# Designing a minibinder for a HicB family antitoxin

The target is a HicB family antitoxin from a toxin-antitoxin system of Chromatium okenii.

Target sequence: MNTMIYRGYTAHVEYDERDQILFGRVLGIKAIIGFHGETVAELRQDFENAIDFMIEDCHKNGKNPEQPVDGKIMLDVPPEVHGAVLVAVQTAGTSLNQWAAKEPLIYLMFSTLPF

Starting binder sequence: SREKFIYILKRAIFEREDMLEEVEDEEAKEKVEELIEKIEEIIEEVEEGDTAELREEGKLLIYEAQAIGVEALQ

Structure prediction before any mutation:
Amino acid sequence: MNTMIYRGYTAHVEYDERDQILFGRVLGIKAIIGFHGETVAELRQDFENAIDFMIEDCHKNGKNPEQPVDGKIMLDVPPEVHGAVLVAVQTAGTSLNQWAAKEPLIYLMFSTLPF
Amino acid sequence: SREKFIYILKRAIFEREDMLEEVEDEEAKEKVEELIEKIEEIIEEVEEGDTAELREEGKLLIYEAQAIGVEALQ
């Protein structure tokens, strides 16, 4: 996965073979903020400029810039689900954060099995 | 190169036009449309003579249009 990070904002970056440019888009916010460059250095500079401009513009207008997701969630689950999660975490030998963040590939493998 | 910068400007216009379909604030919509027109003027000027000043002006117009979208979509 190709990403860039600046001031807490994460962006996905890609290469457009047709026009041979690099482009990116900020993730985790409602607004559409894109950036572009012919080189990685230009791409990063455009990313940083776009974020700086957005933050400064929000401050000038007395607004708070949209905060990116920080990866923290709070869940209220039934006690039996909470217990099952703790057992699964202990069995996997990992942390709750790692257990909750692992890819769904394991679920796809199990959903194709006849049990 | 000049051709790639023109492509970048056209892509930015397309992204803003797509975003406008979700904006209900008429004042914000008018501001973005005005900025799109200015970016189109930059494209024409770059086709005739690509300069660092035109590139900087075009980028600032894109950032400004994006900032309006941030406010309008919050």

Every structure and binding outcome here is predicted by computation, and none is measured.

## The first helix and the target's strands

Suppose the starting binder carries R11W/R16F/K59H. Does it become a poorer binder?

Prediction: Yes, a far poorer one, with no reliable bound structure. In the starting design, R11 rests against target F23 and H36, R16 hydrogen-bonds to the backbone of target I32, and K59 only grazes target D46. Aromatic rings may be poor substitutes for the flexible arginines, though the three replacements cannot be separated.

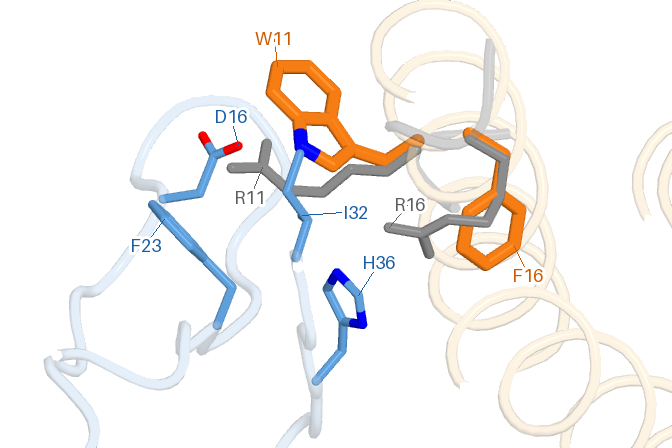
R11W/R16F overlaid on the earlier pose near target D16, F23, I32 and H36, with old side chains gray, new ones orange and target residues blue. Dashes in these pictures mark polar contacts in a single prediction; the discussion ignores those that don't recur across predictions.

Would R11Q/E15K be a step backward?

Prediction: Yes, modelled binding worsens greatly, and the binder's placement becomes uncertain. Binder E15 has no steady partner, which casts suspicion on shortening and neutralizing R11, but the charge reversal could also matter.

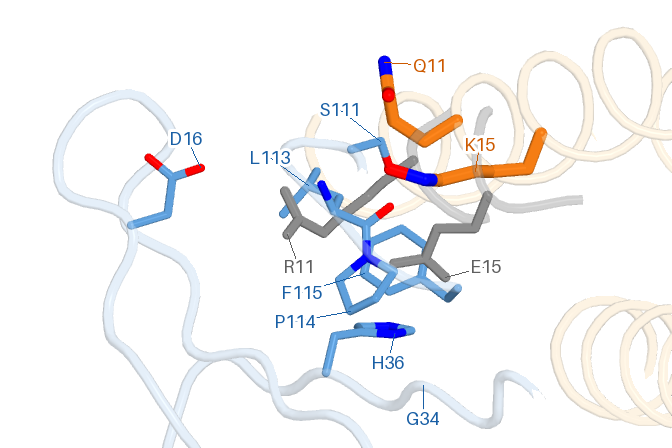
R11Q/E15K with target D16, G34 and H36.

What does Y7N/E15R/K59N do to the interaction?

Prediction: It loosens the interaction severely, leaving no dependable pose. Binder Y7 hydrogen-bonds to target D16 and lies against target D19 and I21, while the other two positions contribute little contact. The cause is unresolved, although this is another mutant with a positive charge at 15.

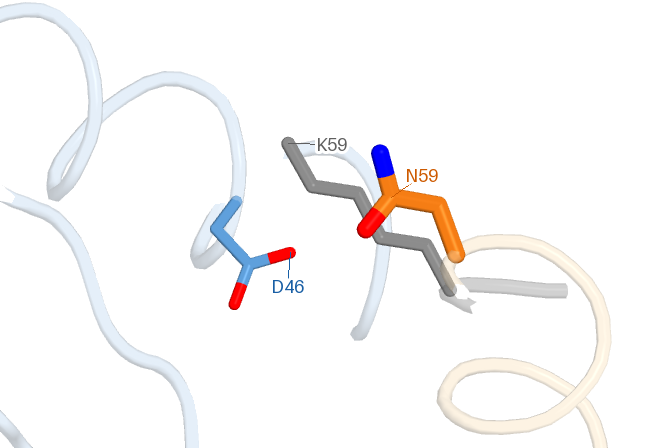
K59N overlaid on the earlier pose beside target D46.

## The third helix and the surface around target F53

Suppose Q66S/A67W is present. Does the design bind more poorly?

Prediction: Yes, much more poorly, and no convincing complex forms. Binder Q66 leans on target I33 and hydrogen-bonds to the G34 backbone, while binder A67 sits against target F53 and D57. Serine is probably too short for the first job, and tryptophan too bulky for the second.

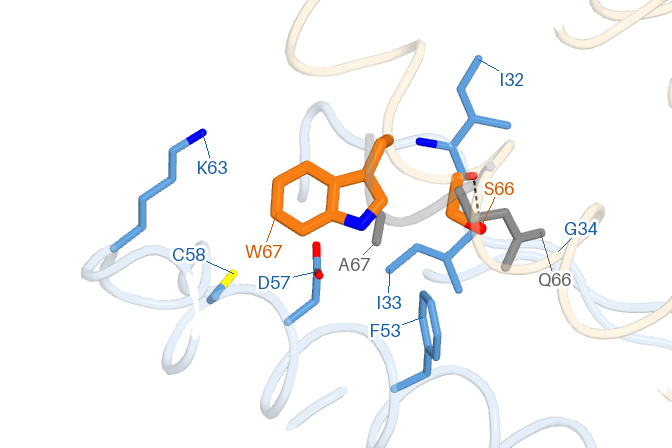
Q66S/A67W with target I33, G34, F53 and D57.

Would S1N/Y63M/Q66L set the binder back?

Prediction: Yes, computed binding falls sharply, with no trustworthy pose. Binder S1 bonds to target E38 through its backbone, which asparagine could also do. Binder Y63 hydrogen-bonds to target D46 and covers N49, A50 and F53. Methionine and leucine cannot reproduce the side-chain bonds of Y63 and Q66, a plausible reason for the drop.

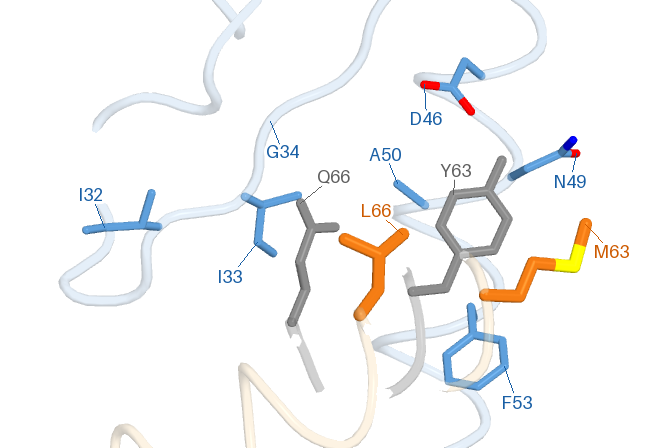
Y63M/Q66L overlaid on the earlier pose near target I33, G34, D46 and F53.

How does K4N/Y63R/L73F affect the interaction?

Prediction: It loosens it greatly, and the binding geometry is uncertain. Binder K4 contacts target Q20, I21 and E38, with a hydrogen bond to the Q20 backbone, while L73 only brushes target K30 and A31. Losing the lysine's reach or the broad ring of Y63 could be responsible.

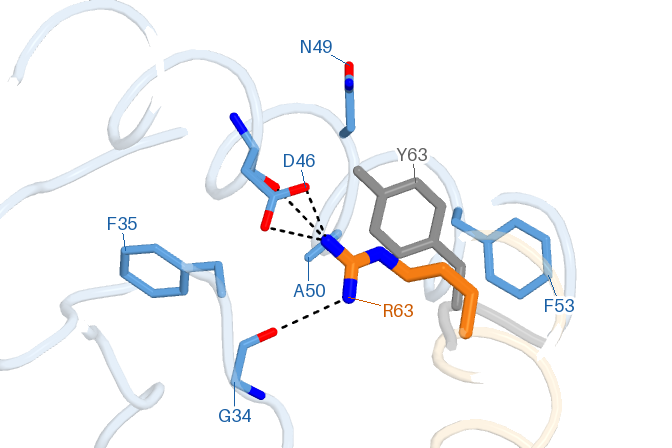
Y63R with target D46, N49, A50 and F53.

Suppose the binder has R11K/E64V/Q74K. Is it a poorer binder?

Prediction: Yes, far poorer, without a settled pose. Binder E64 lies on target F53, and Q74 skims target N64 and E66. Lysine keeps the charge of R11 but lacks its flat guanidinium group, and valine is less suited to a helix than glutamate. Either might contribute.

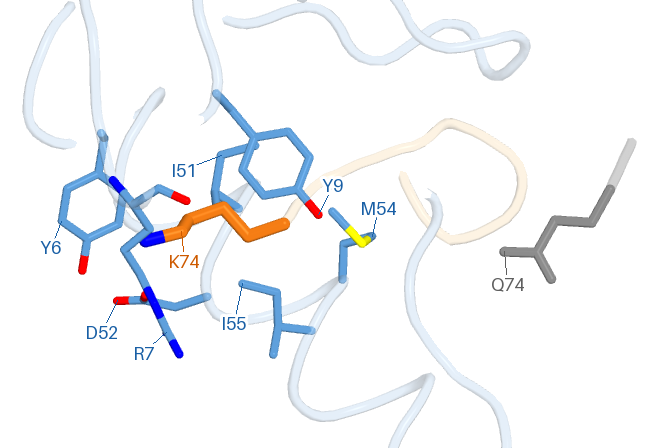
Q74K overlaid on the earlier pose, with target Y6, R7, Y9 and I51 among the residues drawn.

Would E64K/E71A be a step backward?

Prediction: No, a step forward, and this mutant becomes the current lead. Binder K64 rests on target F53 as the glutamate did. Position 71 trades a faint contact with target N61 for one with K63, and binder L73 now settles against target K30 and A31. Removing two negative charges may help near acidic target residues such as D57, but neither replacement is tested alone.

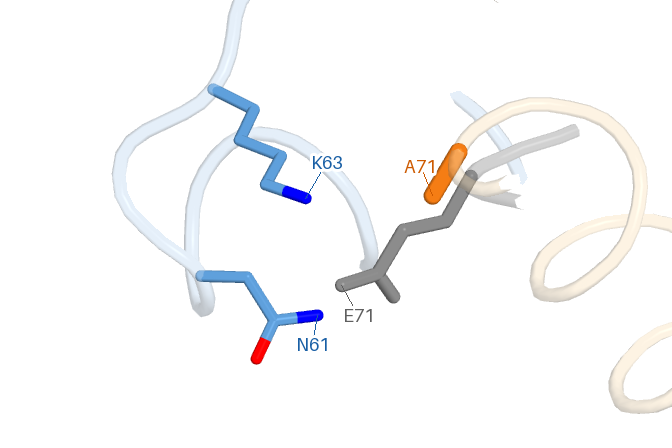
E71A beside target N61 and K63.

## Around the target's loops

What does M19Q do to the current lead's interaction with the target?

Prediction: It tightens the interaction greatly, so M19Q joins the current lead. Methionine only grazes target I32, whereas glutamine fits against A31 and I32 and hydrogen-bonds to the I32 backbone. Its amide probably satisfies an exposed backbone group that methionine cannot. Elsewhere, binder I8 gains contact with target G37, and binder E15 bonds to target H36.

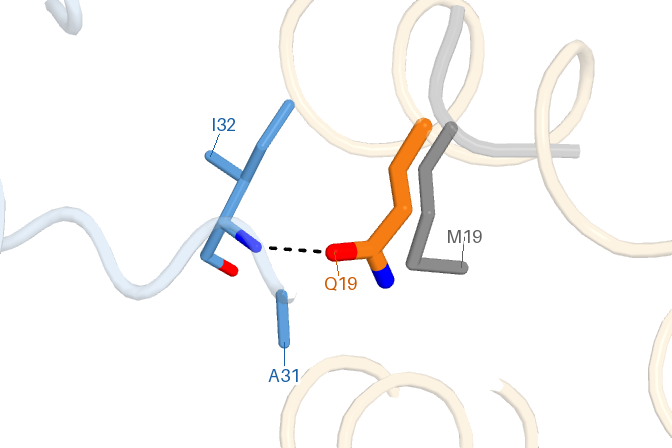
M19Q beside target A31 and I32.

Suppose K64R/L73I is added. Does the binder get poorer?

Prediction: No, it is about as good as before, and the current lead stays. Arginine keeps the contact with target F53. Isoleucine holds target K30 but loses A31, while the backbone of binder A71 gains a bond to target K63. These small shifts may offset each other.

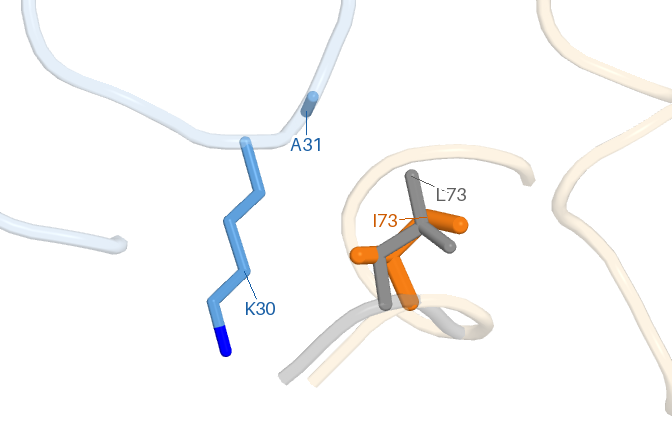
L73I beside target K30 and A31.

Would A71K be a step backward?

Prediction: Yes, expected binding worsens drastically, and no clear pose remains. Binder A71 just reaches target K63, so lysine may put like charges together. Since the starting design accommodates glutamate here, charge is a likelier explanation than size alone.

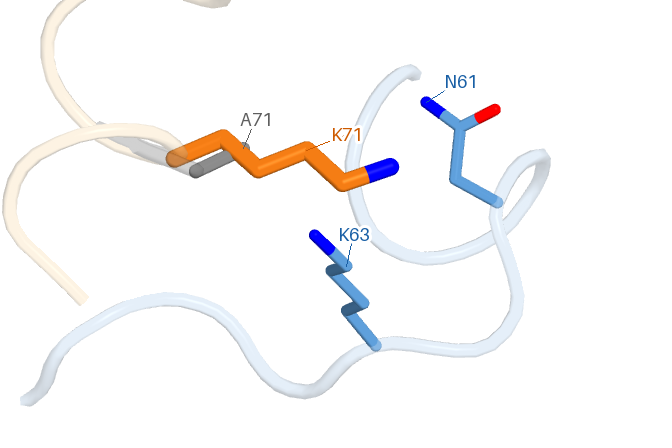
A71K overlaid on the earlier pose near target N61 and K63.

What does L61A do to the interaction?

Prediction: Nothing notable; the interaction holds, and the replacement is not kept. Neither leucine nor alanine at binder position 61 touches the target consistently, which probably explains the indifference.

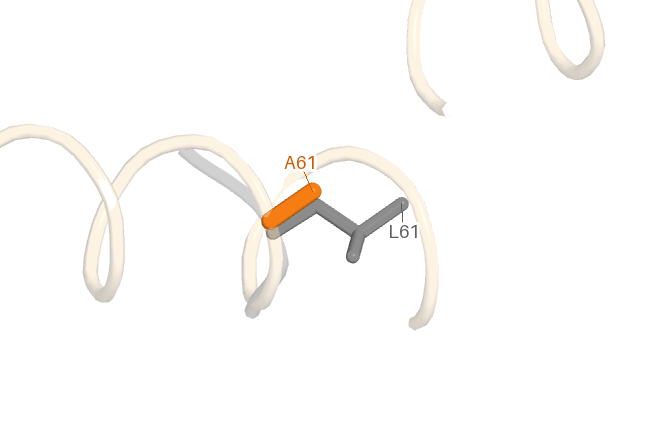
L61A, with no target residue close enough to draw.

Suppose Q66H/G69A/Q74N is introduced. Is the result a poorer binder?

Prediction: Yes, a much poorer one, whose position on the target is uncertain. Histidine may miss the bond from binder Q66 to target G34, and alanine adds bulk where G69 approaches target A31. In the current lead, Q74 bonds to the backbone of target N64 and touches target E66, which the shorter asparagine may not reach.

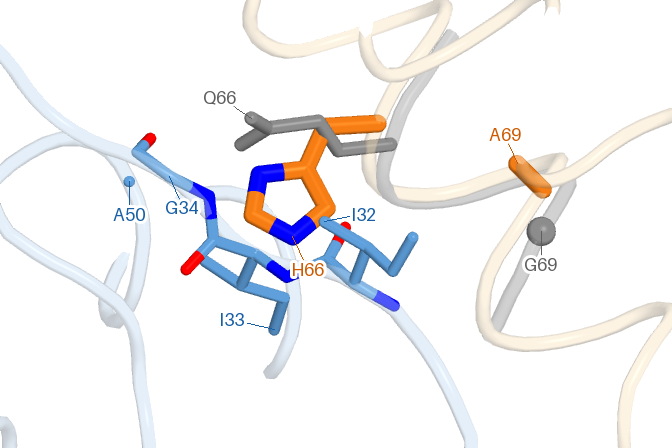
Q66H/G69A overlaid on the earlier pose near target I32, I33, G34 and A50.

## The strand surface and its edges

Would I8A/R11H/R16Y be a step backward?

Prediction: Yes, modelled binding worsens greatly, though a pose persists. Binder position 8 loses target I21 and G37, keeping only H36. Position 11 retains target F23 but gives up H36 and the salt bridge that R11 makes to target D16 in the current lead. Y16 loses the backbone bond to target I32. Binder E15 trades its H36 bond for a salt bridge with target R25, apparently too little compensation.

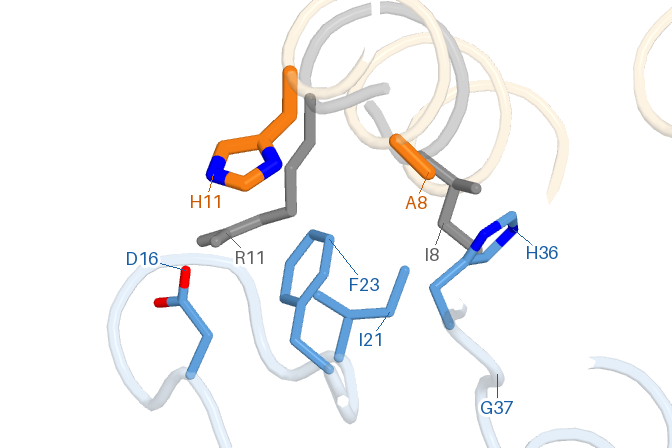
I8A/R11H with target D16, I21, F23, H36 and G37.

What does K4D/L73K do to the interaction?

Prediction: It loosens it severely, leaving no credible pose. Binder K4 lies along target Q20, I21 and E38, where a short aspartate could lose packing and repel E38. Lysine at 73 replaces a hydrophobic contact with target K30 and A31 and may also be repelled.

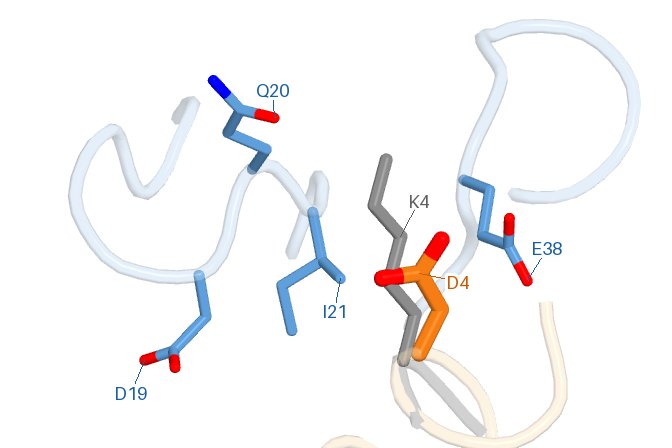
K4D overlaid on the earlier pose near target D19, Q20, I21 and E38.

Suppose E15A/V70Y is present. Does the design become a poorer binder?

Prediction: Yes, a poorer one, so the current lead stands. Binder V70 nestles among target A31, I33 and M54. Tyrosine loses I33 but reaches target I29, C58 and P65 and bonds to the target's E66 backbone. Meanwhile, alanine removes the bond from binder E15 to target H36, and the bridge from binder R11 to target D16 disappears. The extra reach does not appear to repay these losses.

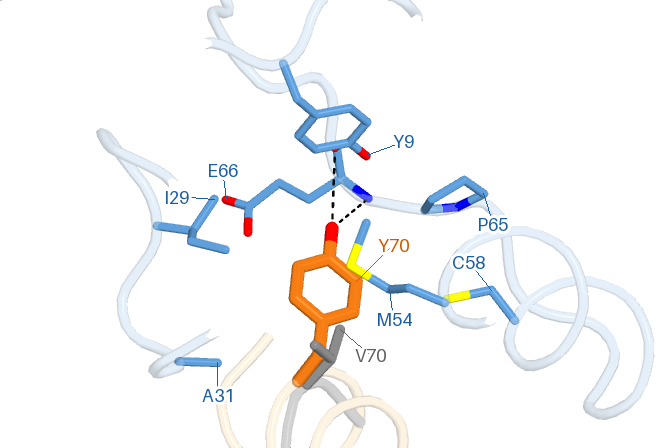
V70Y with target I29, A31, M54, C58, P65 and E66.

Would Y7A/D18E/E47K be a step backward?

Prediction: No, a step forward, and it becomes the current lead. Binder position 7 gives up hydrogen bonds to target D16 and D19 and contact with I21, keeping only packing on D19. Binder D18 merely brushes target I32, whereas the longer E18 rests on it and forms a salt bridge with target R25. Position 47 has no steady target contact before or after. The new bridge is a plausible source of the gain, though no mutant isolates it.

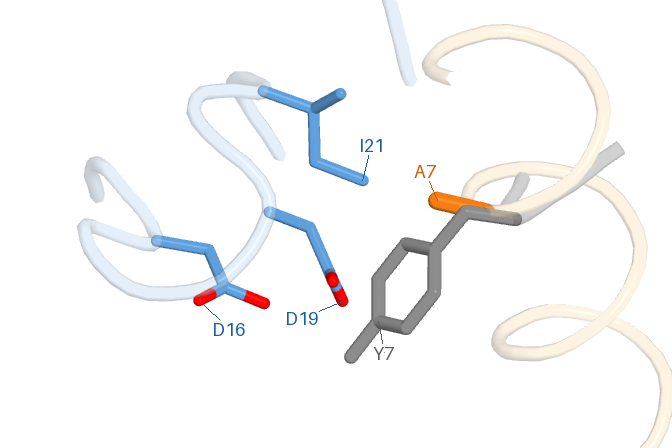
Y7A beside target D16, D19 and I21.

## The whole interface

The best design carries Y7A/D18E/M19Q/E47K/E64K/E71A. It is predicted to bind far better than the starting design, with a confidently modelled interface.

Final binder sequence: SREKFIAILKRAIFEREEQLEEVEDEEAKEKVEELIEKIEEIIEEVKEGDTAELREEGKLLIYKAQAIGVAALQ

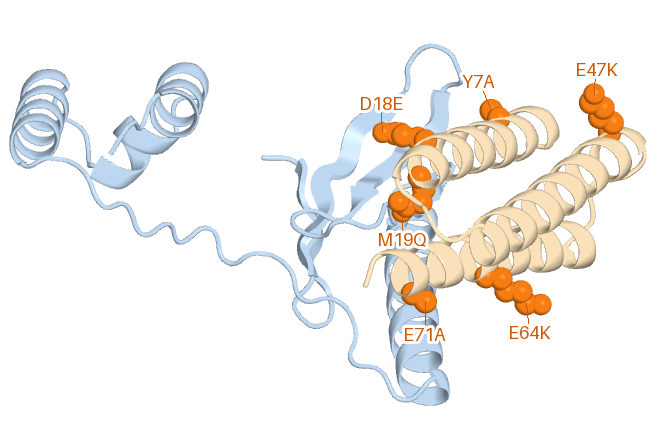
The final complex, with the target pale blue, the binder pale orange and side chains that differ from the start as orange spheres.

On the binder's first helix, the predictions favor lysine at 4 beside target E38, hydrophobic isoleucine at 8 against I21 and H36, and arginine at 11 across F23 and H36, paired with target D16. Glutamates at 15 and 18 suit target H36 and R25. Binder R16 and Q19 both bond to the target's I32 backbone, and Q19 is the best-supported gain because it is tested alone.

On the third helix, they favor tyrosine at 63 for target D46 and F53, lysine or arginine at 64, glutamine at 66 for the target's G34 backbone, compact nonpolar residues at 67 and 70, and leucine or isoleucine at 73. Binder positions 7 and 61 tolerate alanine.

The clearest thing to avoid is lysine at binder position 71. The predictions also disfavor mutants that replace K4, R11, R16, Y63 or Q66, put a positive charge at 15, or place a large ring at 67 or 70, although these warnings all rest on combined replacements.